# Redesigning a minibinder against a sponge importin domain

The target was an importin N-terminal domain-containing protein from the sponge Amphimedon queenslandica, possibly just one domain of it.

Target sequence: MSVPWQPEPSALHQIVQLLKESQHSNNETQRTVHERLQTLNQFPDFNSYLAYVMVHLKSEDEPTRSVAGLILKNNVREYYLSFPDQVKSYVKEQCLSAIGDASALIRA

The site lay across several helices and mixed nonpolar side chains with charged ones. Facing it was a helical minibinder of 90 residues.

Starting binder sequence: MKTKKVKKVEKKAKEIKKKYIAKFKELAKKKASDKEVKKKMDEADDEFDKLYDEYADPDNPEEAKQILSVTDFGMMKAGLQAFVDIERLS

Modelled complex:
Amino acid sequence: MSVPWQPEPSALHQIVQLLKESQHSNNETQRTVHERLQTLNQFPDFNSYLAYVMVHLKSEDEPTRSVAGLILKNNVREYYLSFPDQVKSYVKEQCLSAIGDASALIRA
Amino acid sequence: MKTKKVKKVEKKAKEIKKKYIAKFKELAKKKASDKEVKKKMDEADDEFDKLYDEYADPDNPEEAKQILSVTDFGMMKAGLQAFVDIERLS
């Protein structure tokens, strides 16, 4: 029986700060953020972090959650078959659970 | 502070969201094409735009801003698109 994936707090904090920085209009800052995101995209569980931010930071900054969702959507379209199995499962479950803000609305 | 109008729009927006979640779950189940998904996304966008247009009063910009906030569909679109893509790839 596998333990459900959970974010490491230090890594989560760094990713959230990077996503917030990505919302700045400064071209030089945007380039630096893009390069860091590309580097993070090489780590096997990066997309699990994006899914976590999109779904579980509901009381946080909606633009930050939206950026996480957009990046995740693009990565799923292009790389989903290459995700490790645990990441595939987590991302699929959390995308259904982003629908799940809406599922909580359905149940209520 | 939310007005009665804003609360009414919020309730209507929740009903639209619920309807489209069900529709996107069906699209995912049948592994719908990009064309079908885009068409359904456009339909959802149009419904939210119409809801905003029906209730937003340009003479009351603070209330209109609240109405825009409760009719926003963007974050849900990303999750729904990813979910349908996952089912198509699986």

The binder's fourth helix made most of the contacts, with its first helix alongside. All structures and binding outcomes here were computed, and none was measured. Each design made two replacements in the best design so far, which at first was the starting sequence.

## D34F and F83W

Binder Asp34 formed a salt bridge with target Arg77, while Phe83, on the fourth helix, rested against the target's Cys95, Leu96 and Ile99. Predicted affinity decreased, and the pair was dropped. The binder could not be placed reliably, so a lost charge pair and an oversized tryptophan were only possible explanations.

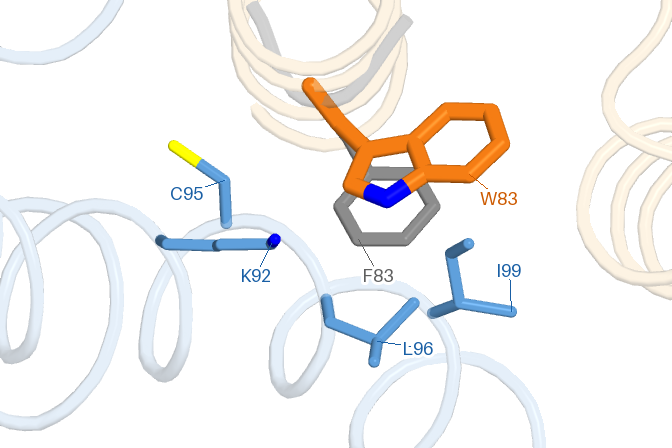
F83W near target Cys95, Leu96 and Ile99, with the old side chain gray, the new one orange and target residues blue. These views use one predicted model apiece and draw its polar contacts as dashes; some don't hold up in repeat predictions, and the text doesn't count them.

## K17L and Q81R

Lys17, on the binder's first helix, grazed target Leu105, and Gln81 lay against target Lys73. This design was a poorer predicted binder than the start. Its position on the target was uncertain, though an arginine beside Lys73 may have brought repulsion.

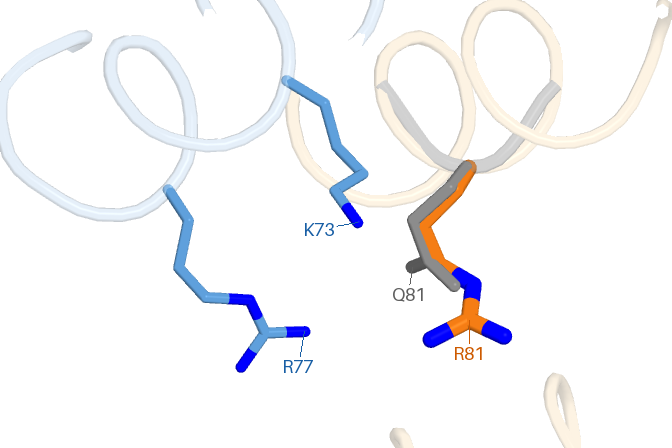
Q81R beside target Lys73 and Arg77.

## R88E and L89Y

Near the binder's C-terminus, Arg88 sat close to the similarly charged target Arg77, and Leu89 touched target Tyr80 and Leu81. Predicted affinity was essentially unchanged, so the starting design stayed.

Tyr89 kept that packing and hydrogen-bonded to the backbone of Arg77, while Glu88 found no lasting partner. Removing a like charge and adding a hydrogen bond apparently offered little net benefit here.

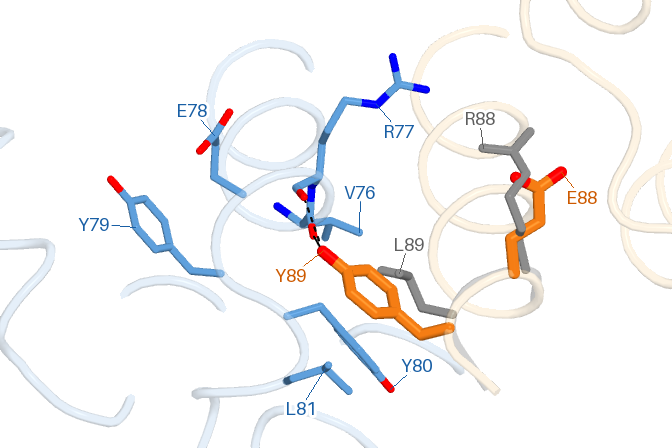
R88E and L89Y with target Arg77, Tyr80 and Leu81.

## K18Y and E87D

Binder Lys18 leaned on target Ile106, and Glu87 formed a salt bridge with target Lys92. The pair came out behind the start in the prediction. No dependable model of the complex emerged, but aspartate, one carbon shorter than glutamate, may have struggled to reach Lys92.

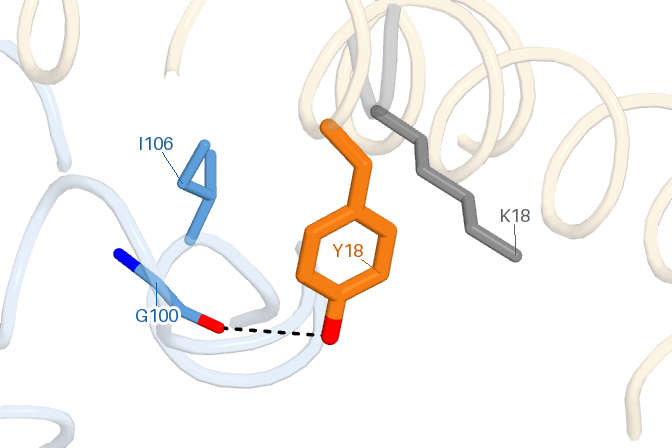
K18Y near target Gly100 and Ile106.

## M75R and A78N

Early in the binder's fourth helix, Met75 touched target Arg65 and Ser66, and Ala78 sat over target Gly69. Predicted affinity increased, making this the best design so far, and both replacements were carried forward.

Arg75 formed a salt bridge with target Glu62, hydrogen-bonded to the backbone of target Met54, and lay against Met54 and Arg65. Asn78 kept Gly69 and also reached target Lys73. These additions plausibly outweighed having two arginines close together, though neither replacement could be credited alone.

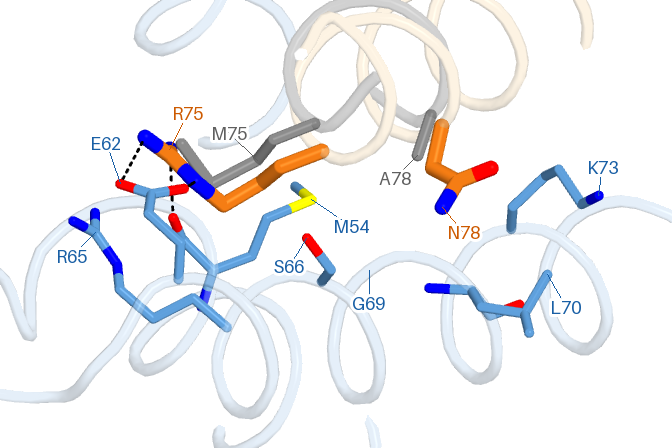
M75R and A78N among target Met54, Glu62, Arg65, Gly69 and Lys73.

## K8E and I21V

On the binder's first helix, Lys8 had no consistent partner and Ile21 touched target Ile99. The prediction came out about level with the best design so far, and neither replacement was kept.

Glu8 was similarly unengaged, and Val21 still reached Ile99, suggesting that a smaller side chain sufficed. Binder Ile86 lost its contact with target Val91 at no evident cost.

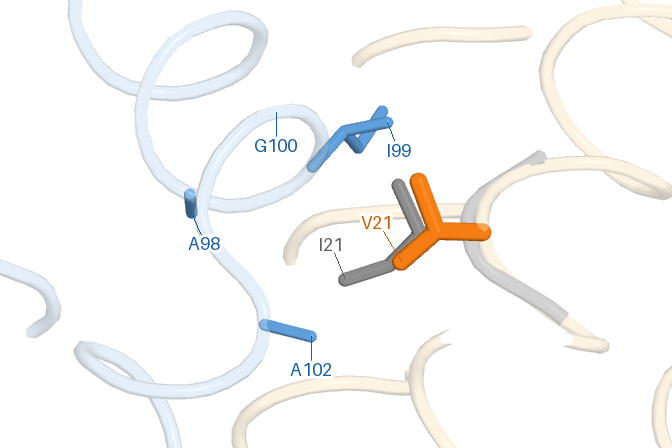
I21V beside target Ile99, Gly100 and Ala102.

## D85Y and E87D

Binder Asp85 and Glu87 made salt bridges with target Arg77 and Lys92, respectively. Replacing them was computed to be strongly unfavorable. The resulting complex was too uncertain to interpret, but removing one acid and shortening the other could have disrupted both bridges.

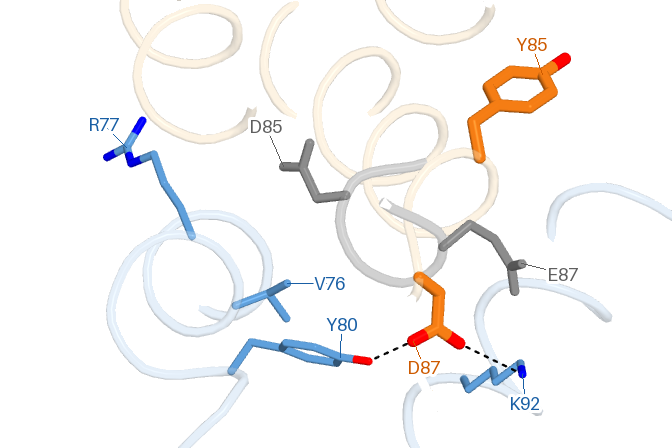
D85Y and E87D with target Arg77, Tyr80 and Lys92.

## A82F and I86Q

Binder Ala82 faced target Val76, and Ile86 nestled among target Val76, Tyr80, Val91 and Lys92. Predicted affinity fell sharply, and no trustworthy binding arrangement was found. Phenylalanine may have overfilled a tight space, while glutamine would have put a polar amide in largely nonpolar surroundings.

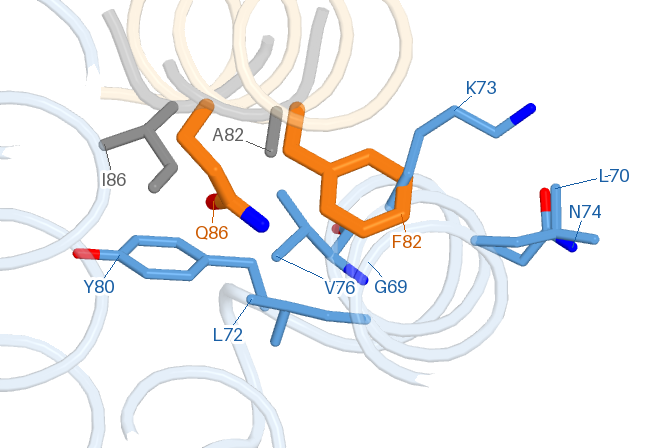
A82F and I86Q laid onto the earlier design's pose, near target Lys73, Val76 and Tyr80.

## L80N and E87I

Binder Leu80 touched target Ile99, and Glu87 paired with target Lys92. This design came out behind in the prediction.

Asn80 still met Ile99, but Ile87 only brushed Lys92. The lost salt bridge was a likely cost, and asparagine may also have been a poor match for its nonpolar neighbor.

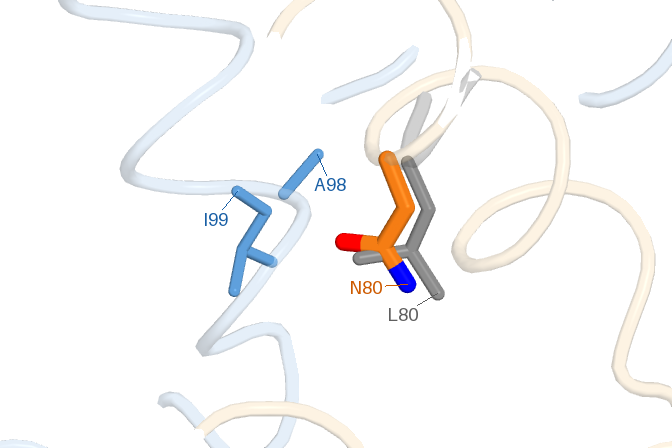
L80N beside target Ala98 and Ile99.

## L80I and I86L

Two isomer swaps changed binder Leu80, against target Ile99, and Ile86, among target Val76, Tyr80, Val91 and Lys92. The result was a poorer predicted binder.

Ile80 retained Ile99, and binder Lys25 picked up target Leu96. However, Leu86 lost target Tyr80, and binder Leu89 lost target Leu81. Side-chain shape, beyond simple greasiness, seemed to matter at this end of the helix.

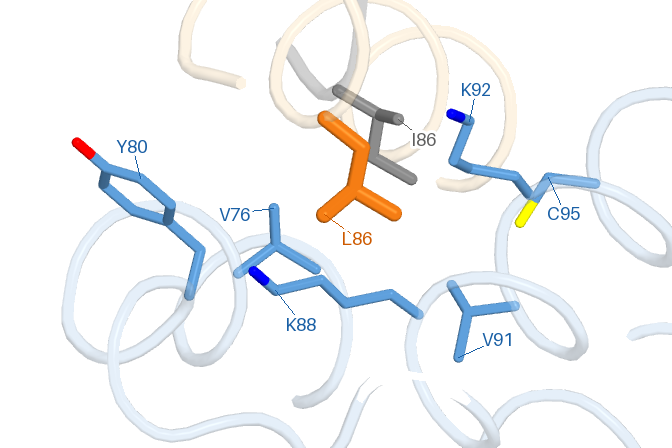
I86L among target Val76, Tyr80, Val91 and Lys92.

## I21E and F83Y

Binder Ile21 and Phe83 both touched target Ile99, and Phe83 also met target Leu96. Predicted affinity held about steady, and the pair was not adopted.

Glu21 still lay against Ile99, probably through the hydrocarbon part of its side chain. Tyr83 kept only Leu96, and binder Ile86 lost target Val91. The contacts did not explain why these losses were tolerated.

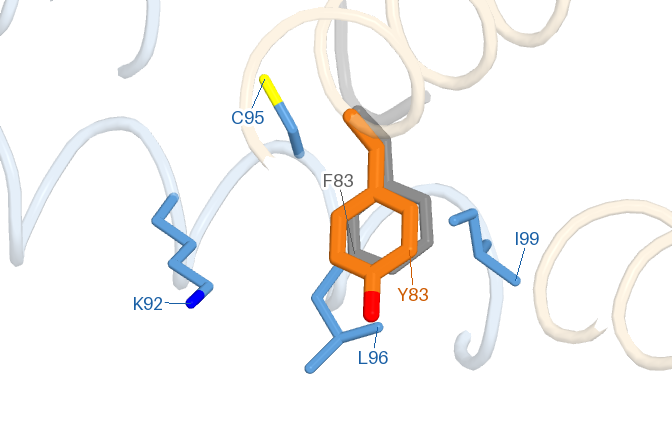
F83Y near target Cys95, Leu96 and Ile99.

## R75T and F83L

Binder Arg75 engaged target Met54, Glu62 and Arg65, while Phe83 rested on target Leu96 and Ile99. The pair was computed to be favorable and joined Asn78 in the best design so far.

Thr75 gave up the arginine's contacts and touched target Ala98, while Leu83 met target Cys95 as well as Leu96 and Ile99. Packing shifted elsewhere too: binder Phe24 took over from Ile21 and Leu80 at Ile99, and Ile21 moved to target Gly100. Leucine may have fitted this patch better than a rigid ring, offsetting the lost salt bridge.

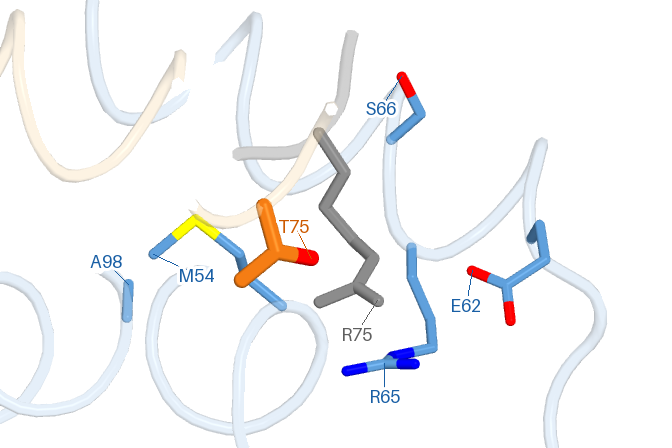
R75T with target Met54, Glu62, Arg65 and Ala98.

## F24Q and A82K

Binder Phe24 now lay on target Ile99, and Ala82 sat against target Lys73 and Val76. This design was a much poorer predicted binder, with no reliable placement on the target. Glutamine may have weakened the nonpolar packing, and lysine probably brought both bulk and an unwelcome charge near Lys73.

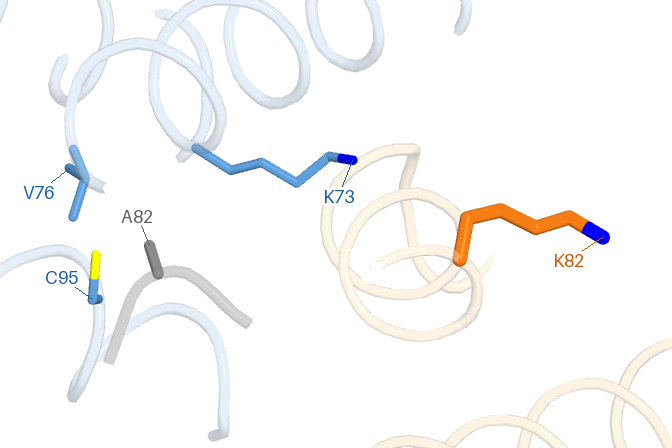
A82K laid onto the earlier design's pose, beside target Lys73, Val76 and Cys95.

## L80Y and L89Q

Binder Leu80 only skimmed target Ile99, while Leu89 rested on the target's Tyr80 and Leu81. Predicted affinity decreased steeply.

The new tyrosine reached Ile99, but binder Phe24 lost it, and Thr75 lost target Ala98. Gln89 hydrogen-bonded to the backbone of target Val76 but left target Tyr80. The new contacts apparently could not repay the packing they displaced.

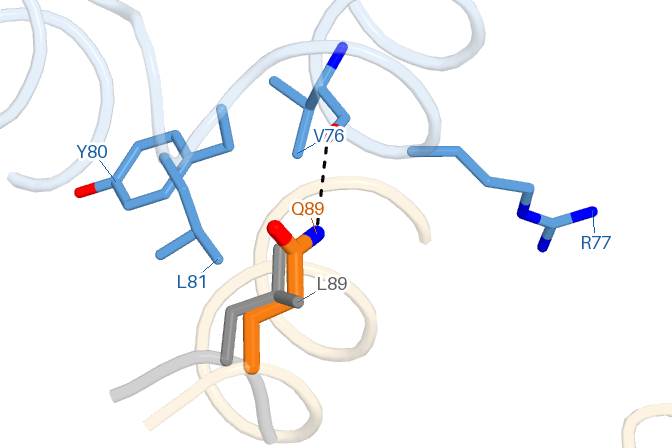
L89Q near target Val76, Tyr80 and Leu81.

## L80I and D85N

Binder Leu80 was in glancing contact with target Ile99, and Asp85 lay against target Arg77 in a salt bridge. The design came out far behind in the prediction.

Asn85 touched target Val76 and Arg77 and hydrogen-bonded to the backbone of target Lys73, but it offered no negative charge. Ile80 met Ile99, while binder Phe24 and Thr75 lost their contacts. The missing bridge was a plausible cause, as was the rearranged packing.

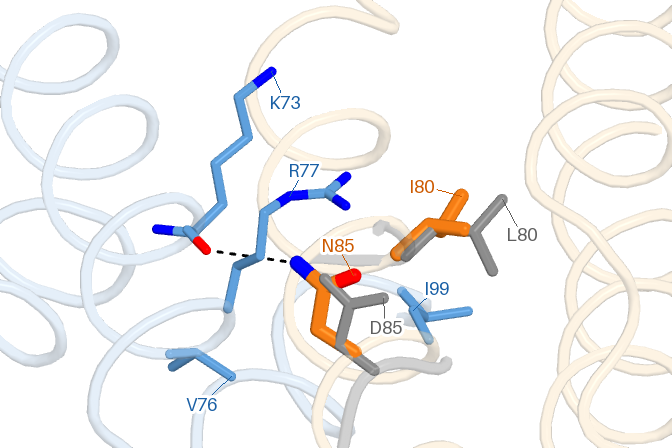
L80I and D85N with target Lys73, Val76, Arg77 and Ile99.

## S69T and L83F

Ser69, on the binder's third helix, grazed target Glu62, and Leu83 sat against target Cys95, Leu96 and Ile99. These replacements were computed to be highly unfavorable.

Thr69 had no stable partner, Phe83 missed Cys95, and binder Phe24 and Thr75 again lost their contacts. This largely undid the packing that had arrived with Leu83, supporting a preference for leucine without isolating it.

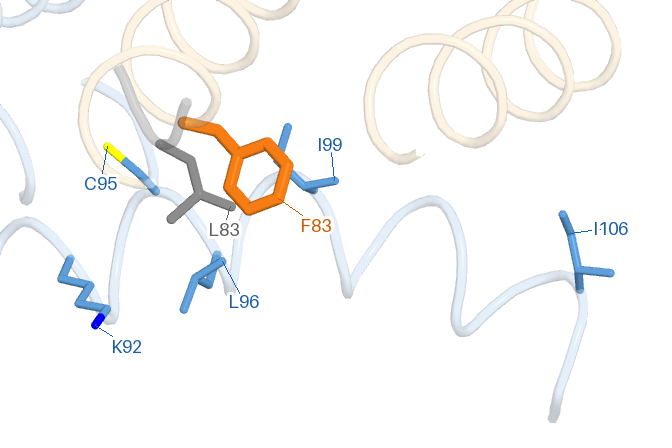
L83F among target Cys95, Leu96 and Ile99.

## K14N and T75R

Lys14, on the binder's first helix, had no persistent contact at this stage, and Thr75 touched target Ala98. The design came out ahead in the prediction, and both replacements were kept.

Asn14 settled against target Leu105, and Arg75 regained its salt bridge with target Glu62 and its hydrogen bond to the backbone of target Met54. Binder Lys18, Ile21 and Lys25 picked up target Ile106, Ala102 and Leu96, respectively, although Leu83 lost target Cys95. The restored polar contacts and a better-seated first helix could each have contributed.

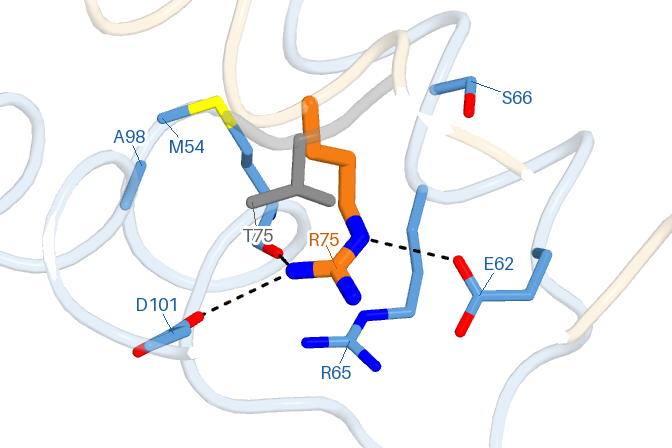
T75R with target Met54, Glu62, Arg65 and Ala98.

## K14N, M75R, A78N and F83L together

That last design was the best overall. With these four net replacements, it was a far better predicted binder than the start, and its interface was modelled with confidence.

Final binder sequence: MKTKKVKKVEKKANEIKKKYIAKFKELAKKKASDKEVKKKMDEADDEFDKLYDEYADPDNPEEAKQILSVTDFGRMKNGLQALVDIERLS

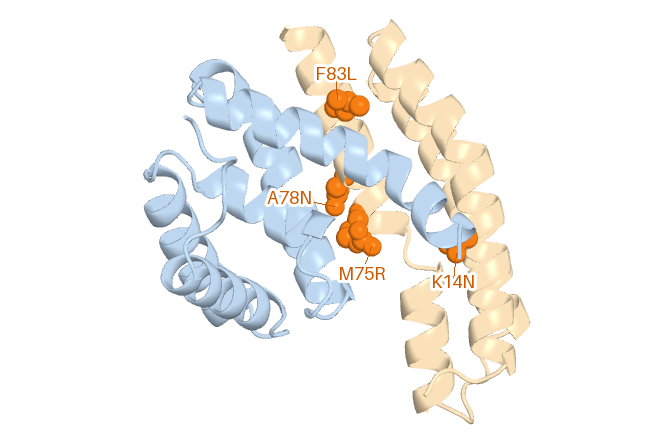
The whole final complex, with the target pale blue, the binder pale orange and side chains that differ from the start as orange spheres.

## What this target wants from a binder

The predictions favored a fourth helix with a closely fitted nonpolar face: small Ala82 against target Val76, Leu83 on target Leu96 and Ile99, and Ile86 and Leu89 around target Tyr80. The first helix supported it, with Phe24 on target Ile99 and Asn14 on target Leu105.

Around that core, they favored complementary charges: binder Arg75 for target Glu62, Asp34 and Asp85 for target Arg77, and Glu87 for target Lys92. The binder's neutral Asn78 and Gln81 lay beside target Lys73.

Designs fared worse in the prediction when they enlarged binder position 82, put tryptophan at 83, replaced Leu80 or Ile86, placed a positive charge beside target Lys73, or removed or shortened the bridging acids. An extra backbone hydrogen bond did not guarantee a gain. Because replacements always came in pairs, each single-position preference remained an inference.